Engineer: The target is a DUF2946 domain-containing protein from Alphaproteobacteria.

Target sequence: MLLAVIAVAAAVWFWQPLRAYALTGASYGARVACSCRYVEGRPLGSCRDDFEPGMGLVHLSEDDQARSVTATFPLLSRQTAVFREGEGCVLERWEN

Starting minibinder: QIRIEIVKAFVEKLGASIRELPPSRIATLIGALLALIDVIEEYLAGELPPEKRERVAEIRRKVEELGLGLSREELMDFHDELVEILA

The predicted pose of the binder on its target:
């Protein structure tokens, strides 16, 4: 019983920092990559390499029809930034 | 508390990028700043006093108003204020 309580407390304790990192990194990556790709007109691969030492866990994908970039931390967070004329890149979906 | 420290690390990384990247990359830097503002307003709202939350909202408004006309100096000023807010 005591060990189970400790294990649950540890999981809850470490989940918050992991979620915070994943959420921040995905949001950062999505907006940065979207701005780089659609405002500056650079290839997505170049956008990733310029700004994100330590962002190796973030997967970037683009949807040219929607002019959006999705940044995914597997199992933890997914954020999408969409390019909009006159506004630049905005996060389309916010999930906690 | 740990949420603030994680976000603070990203804000510090942005400051290095502002200093190192050429002026042609301003749209990317503005995007990074707005992303961190989004995180602060949406994720850290419960951990910040209302006056700090209002300061962040004012930074967002100024950044959105200036858009691509934002200078590197202005961008660094906004970054420095975010660091102070999160301190």
């Amino acid at each position: 019983m005591l060990l189970a309580v400790i294990a649950v407390a540890a999981a809850v304790w470490f989940w918050q920092p992991l979620r915070a990192y994943a959420l921040t990194g995905a949001s950062y990556g999505a907006r940065v990559a979207c701005s780089c790709r659609y405002v500056e007109g650079r290839p997505l691969g170049s956008c990733r390499d310029d700004f994100e030492p330590g962002m190796g866990l973030v997967h970037l994908s683009e949807d040219d029809q929607a002019r959006s970039v999705t940044a995914t931390f597997p199992l933890l967070s997914r954020q999408t930034a969409v390019f909009r004329e006159g506004e630049g890149c905005v996060l389309e979906r916010w999930e906690n | 508390q740990i949420r603030i420290e994680i976000v603070k690390a990203f804000v510090e990384k942005l400051g290095a990028s502002i200093r190192e990247l050429p002026p042609s990359r301003i749209a990317t830097l503005i995007g990074a700043l707005l992303a961190l503002i989004d995180v602060i307003e949406e994720y850290l709202a419960g951990e910040l006093p209302p006056e700090k939350r209002e300061r962040v909202a004012e930074i967002r408004r100024k950044v959105e108003e200036l858009g691509l006309g934002l200078s590197r100096e202005e961008l660094m000023d906004f970054h420095d204020e975010l660091v102070e807010i999160l301190a």

Analyst: All structures and outcomes here come from computation, not from experimental measurement.

Engineer: The starting design is our template. What does R25->H do in the binder loop before helix 2?

Analyst: Predicted binding is essentially unchanged, so the template stays. Arginine forms salt bridges with target E40 and D50 but sits near the like-charged target R42. Histidine hydrogen bonds to R42 and D50 instead. Losing both attraction and repulsion may roughly balance out.

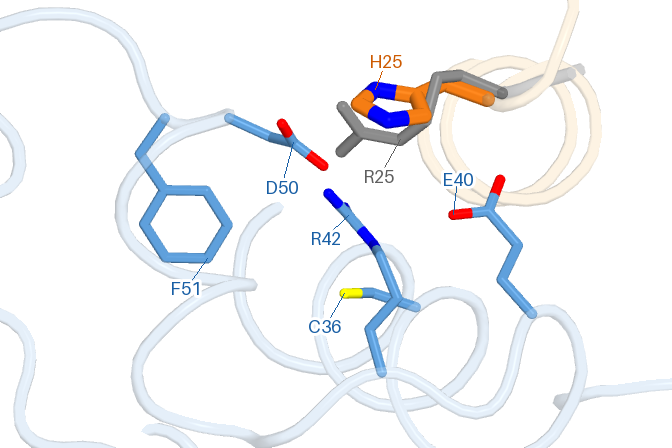
R25->H beside target E40, R42 and D50, with the old side chain gray, the new one orange and target residues blue. Here and below, any dashes link polar atoms that lie close in one sampled model; the text follows the consensus of the predictions, so the two can differ.

Engineer: And T28->F, in binder helix 2?

Analyst: The calculation disfavors it, and it is dropped. Threonine rests against target V32 and hydrogen bonds to target E40. Phenylalanine yields no reliable pose, so its contacts are unknown, but a large ring without a hydroxyl plausibly fits this polar spot badly.

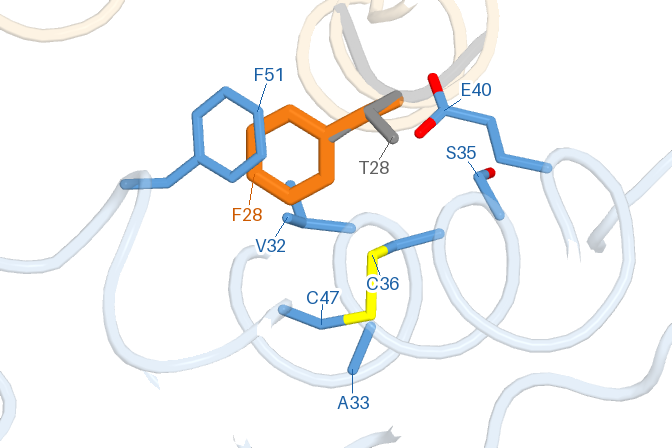
T28->F laid onto the template's pose, near target V32, S35, C36 and E40.

Engineer: What about G31->E, further along that helix?

Analyst: Predicted affinity holds about level. Glycine only grazes target R31 and S35, while glutamate lies against both and forms a salt bridge with R31. Binder A27 loses contact with target V39, however, which may offset the gain. Glycine stays.

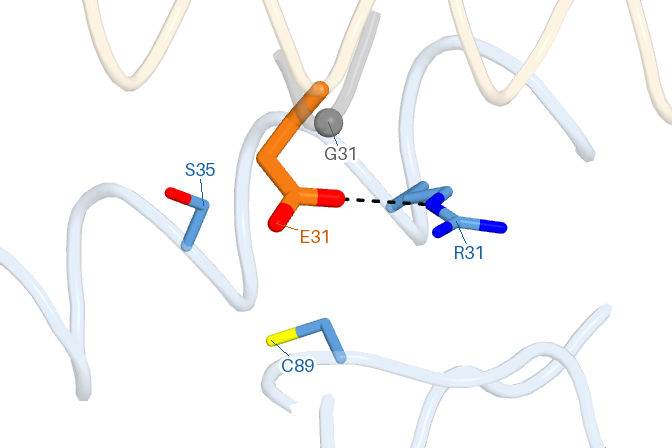
G31->E with target R31, S35 and C89.

Engineer: Next is A35->T, also in helix 2.

Analyst: It is predicted to impair binding and is not kept. Alanine nestles against target Y28 and R31, and with threonine the model cannot place the binder confidently. The space may be too tight for a branched side chain, and threonine also suits helices less well.

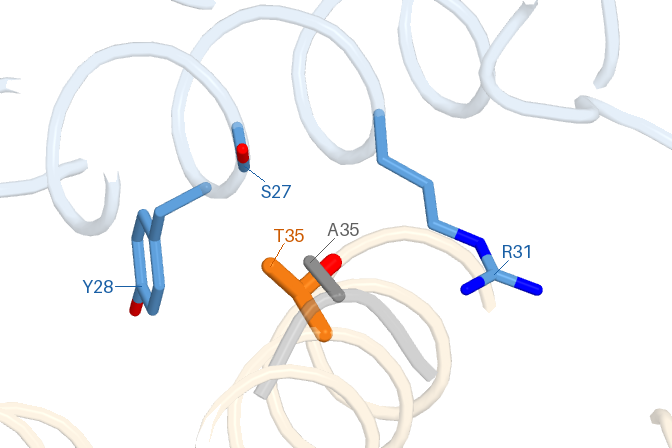
A35->T with target S27, Y28 and R31.

Engineer: How does L68->R fare, in a later binder loop?

Analyst: The model finds it about as likely to bind, so leucine remains. Leucine touches target V39, whereas arginine finds no lasting partner. Elsewhere, binder I2 picks up target Q16. The leucine contact appears dispensable.

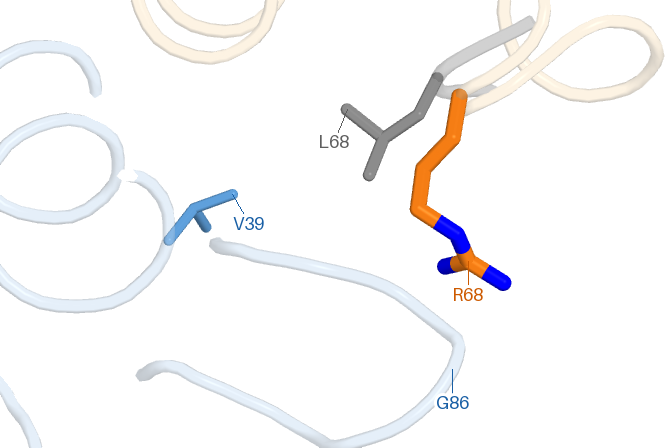
L68->R with target V39 and G86.

Engineer: What happens with Y43->E, in binder helix 2?

Analyst: Predicted affinity increases, and this becomes the template. Tyrosine lies against target A20, L23 and W94 and hydrogen bonds to the A20 backbone. Glutamate gives up A20, keeps L23 and W94, and hydrogen bonds to W94. Binder D38 also reaches that tryptophan now. A carboxylate is a good acceptor for the indole NH, which may explain the gain.

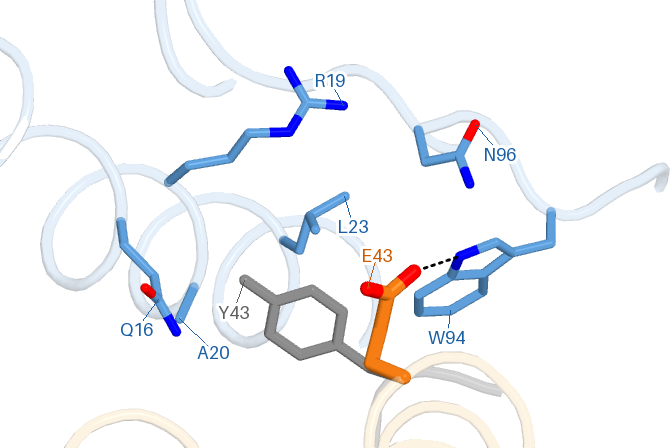
Y43->E with target A20, L23, W94 and N96.

Engineer: On that template, what does F10->N do in helix 1?

Analyst: Predicted binding is sharply reduced, and the substitution is rejected. Phenylalanine sits among target Y21, T24, Y28 and M55, a largely nonpolar patch. The asparagine variant has no dependable pose. A small polar amide presumably cannot replace the ring's broad hydrophobic surface.

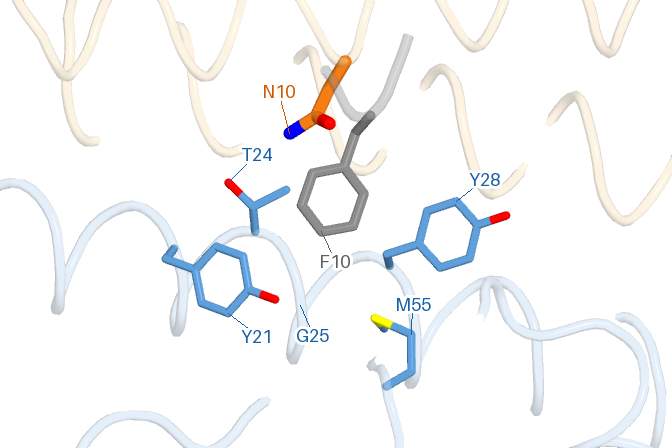
F10->N with target Y21, T24, Y28 and M55.

Engineer: Back at binder position 31, what about G31->A?

Analyst: There is no real change in predicted binding, and glycine stays. The added methyl meets target R31 and V32. Binder A27 gains a backbone hydrogen bond to target S35, while binder T28 loses target V32. As with glutamate, the position accepts a side chain without evident benefit.

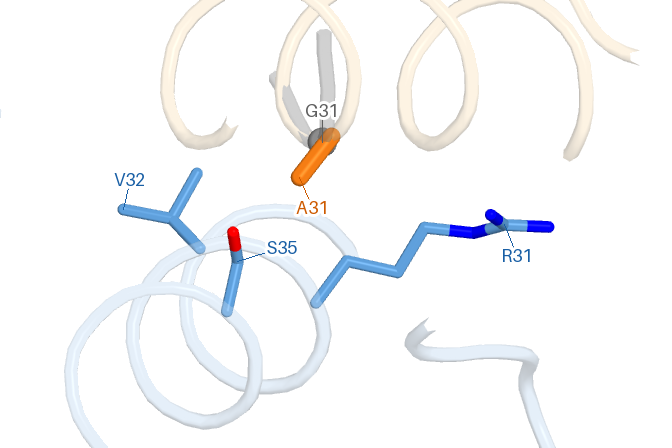
G31->A with target R31, V32 and S35.

Engineer: And R25->Y in the loop?

Analyst: This is less likely to bind, by the model, so it is set aside. Tyrosine replaces the salt bridge to target D50 with hydrogen bonds and packing against target R42 and D50. Meanwhile, binder F10 loses target M55, binder T28 loses D50, and binder D38 loses target W94. Histidine was tolerated with the same hydrogen-bond partners, so the larger ring may be nudging the binder out of place.

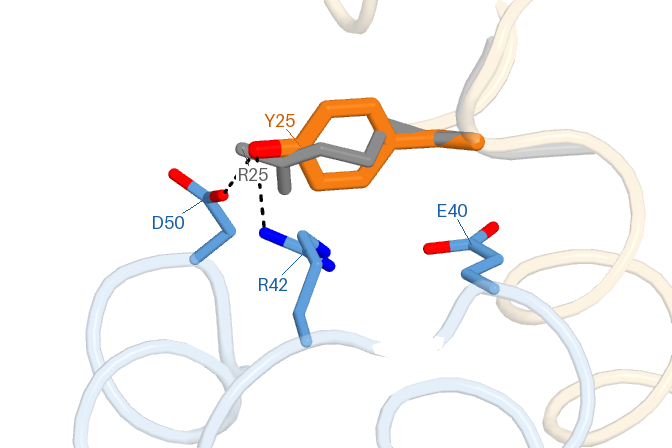
R25->Y with target E40, R42 and D50.

Engineer: What does K13->M do, in binder helix 1?

Analyst: The calculation is indifferent, and lysine is retained. Both long side chains lie against target E52, which suggests that the positive charge contributes little in this template.

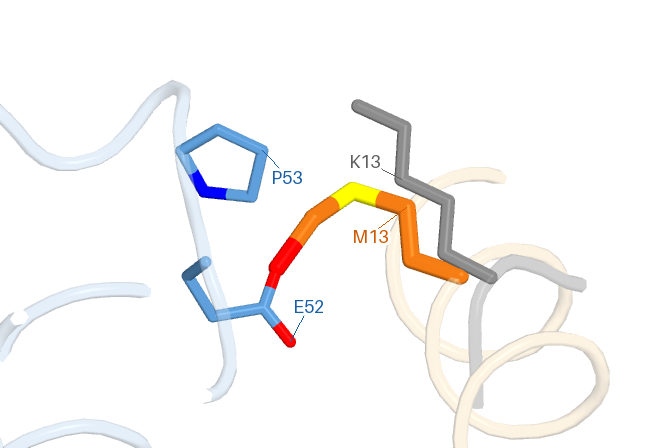
K13->M with target E52 and P53.

Engineer: How about V39->I in binder helix 2?

Analyst: Predicted affinity decreases, so valine stays. Valine contacts target T24 and W94; isoleucine keeps T24 but trades W94 for target S27. Binder I6 shifts from target P17 to T24, binder F10 loses target M55, and binder T28 loses target V32. One extra carbon seems enough to disturb how both helices sit.

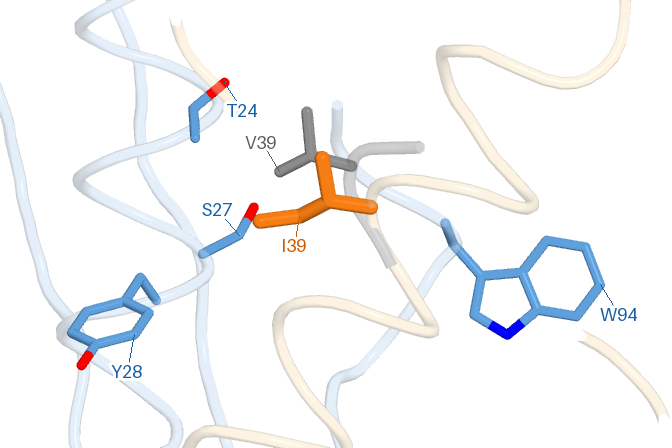
V39->I with target T24, S27, Y28 and W94.

Engineer: What does the model make of R25->W?

Analyst: It strongly disfavors the substitution, which is discarded. Arginine pairs with target D50, but tryptophan leaves the complex without a trustworthy pose. Across histidine, tyrosine and tryptophan, the outcome worsens as the ring grows, suggesting limited room for rigid bulk.

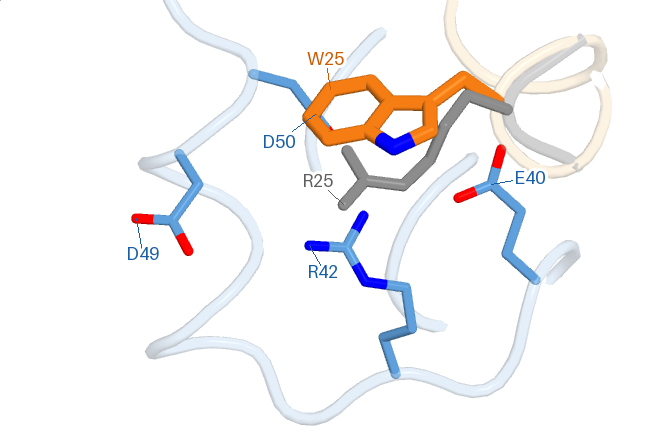
R25->W laid onto the template's pose, near target E40, R42, D49 and D50.

Engineer: Next comes L21->R, in the binder loop after helix 1.

Analyst: Predicted binding is greatly improved, making this the new template. Leucine has no consistent target contact, whereas arginine lies against target D50 and hydrogen bonds to its backbone. Binder T28 swaps a hydrogen bond to target E40 for one to D50 and gains target S35 and C36, though binder I6 loses target A20. A long, positive hydrogen-bond donor suits this acidic target loop and may help seat T28 more snugly.

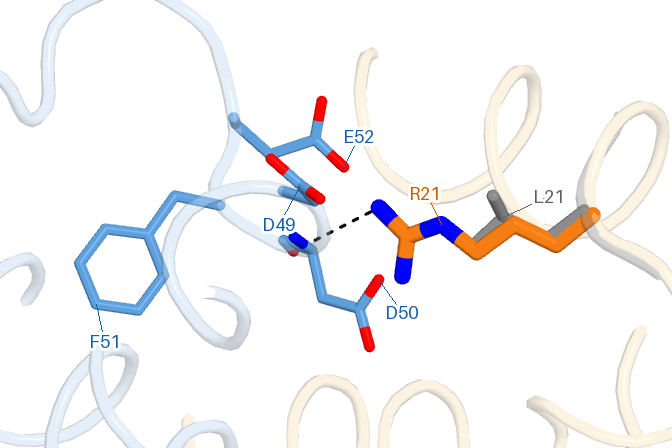
L21->R with target D49, D50, F51 and E52.

Engineer: With that in place, what about L29->R in helix 2?

Analyst: Predicted affinity is much the same, so it is not carried forward. Leucine has no steady partner, while arginine hydrogen bonds to target Y28 and the target D50 backbone and forms a salt bridge with target E52. But binder R21 moves its backbone bond from D50 to target D49, binder T28 loses its backbone bond to target E40, and binder L36 leaves target Y28. The new contacts may simply displace existing ones.

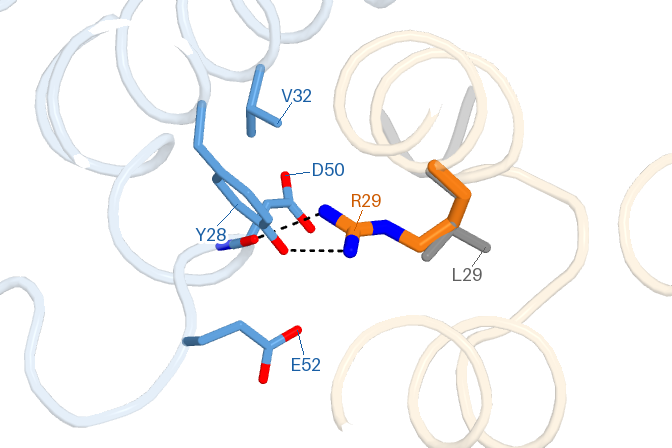
L29->R with target Y28, V32, D50 and E52.

Engineer: And T28->E in the same helix?

Analyst: It is predicted to impair binding severely, and threonine stays. Threonine fits among target V32, S35, C36 and D50, hydrogen bonding to D50. Glutamate loses that bond and, despite a salt bridge to target R42, puts negative charge beside target E40 and D50. Repulsion probably contributes; together with phenylalanine, this points to a site suited to something small, polar and uncharged.

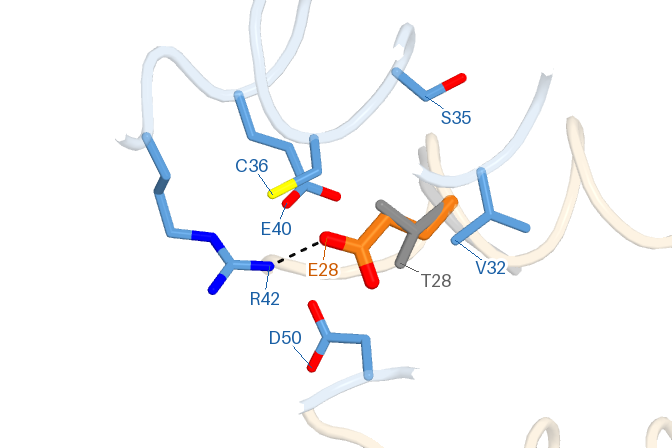
T28->E with target V32, C36, E40, R42 and D50.

Engineer: What does I2->P do, at the start of binder helix 1?

Analyst: The calculation favors it, and it joins the template. Both residues touch target P17, so the contacts do not explain the gain. Proline often suits a helix's first turn and might steady this end.

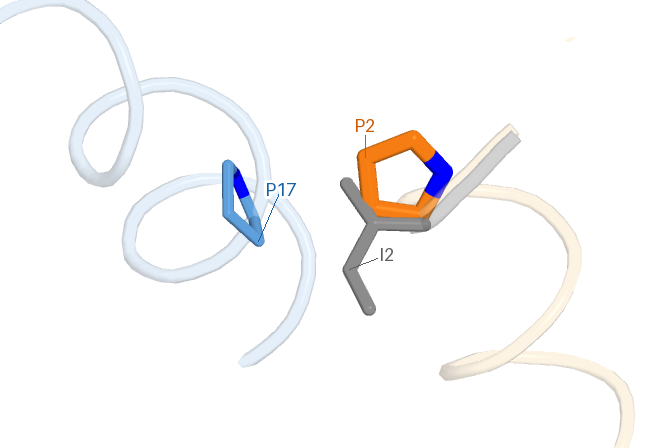
I2->P with target P17.

Engineer: How does E43->K fare in helix 2?

Analyst: Predicted binding is reduced, so glutamate is kept. Lysine still lies against target L23 and W94 but lacks glutamate's hydrogen bonds to target W94 and N96. Binder A35 also loses target Y28, and binder V39 loses target T24, although binder F10 gains target G25. As the tyrosine comparison suggested, an acceptor placed to meet W94 seems valuable.

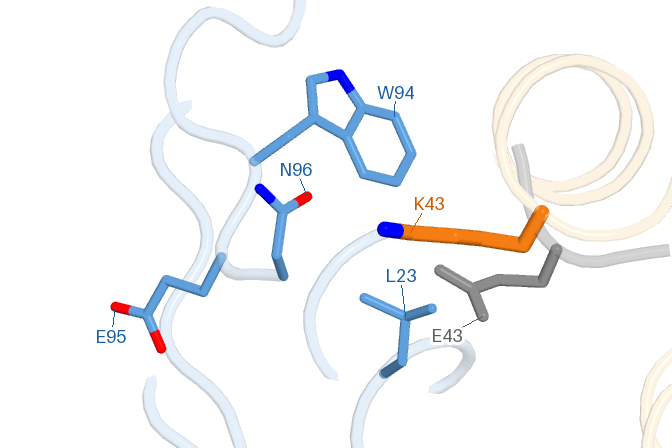
E43->K with target L23, W94, E95 and N96.

Engineer: What about L68->H in the later loop?

Analyst: Predicted binding is effectively unchanged, and the template stands. Histidine touches target V39 as leucine does. Binder R21 switches its salt bridge from target E52 to D50, and binder A27 gains a backbone hydrogen bond to target E40. With arginine also neutral, this position looks permissive.

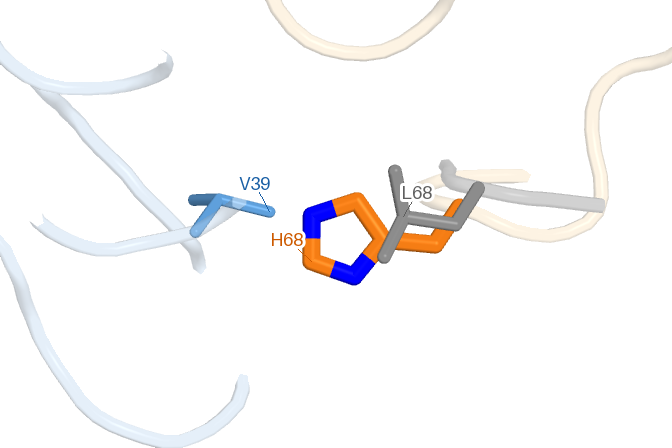
L68->H with target V39.

Engineer: Which design is best overall?

Analyst: The one carrying Y43->E, L21->R and I2->P. It has a confidently modelled interface and is predicted to bind far better than the starting design.

Final sequence: QPRIEIVKAFVEKLGASIRERPPSRIATLIGALLALIDVIEEELAGELPPEKRERVAEIRRKVEELGLGLSREELMDFHDELVEILA

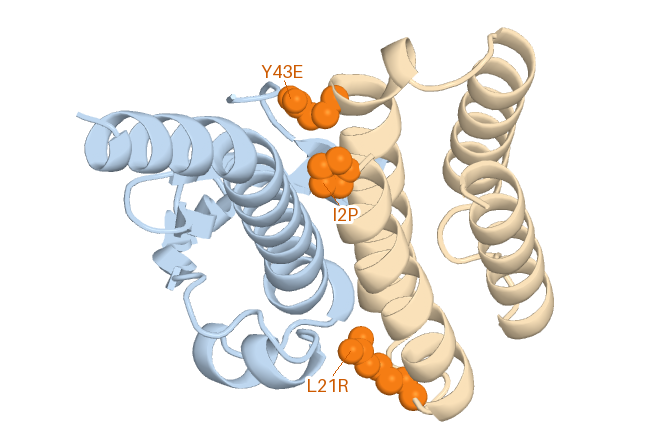
The final complex, with the target pale blue, the binder pale orange and side chains that differ from the start as orange spheres.

Engineer: So what does this target want from a binder?

Analyst: The predictions favor a closely fitted nonpolar center: an aromatic at binder position 10 against target Y21, T24, Y28 and M55, alanine at 35 against target Y28 and R31, and valine at 39 against target T24 and W94.

Around it, they favor arginine at binder 21 facing target D50 and E52, threonine at 28 bonding to target E40 and D50, and glutamate at 43 accepting hydrogen bonds from target W94 and N96. Proline is preferred at 2, and arginine or histidine serves at 25. Binder positions 13, 29, 31 and 68 tolerate the substitutions tried without gaining from them.

The calculations argue against a small polar residue at binder 10, extra bulk at 35 or 39, large rings at 25 or 28, negative charge at 28 and lysine at 43.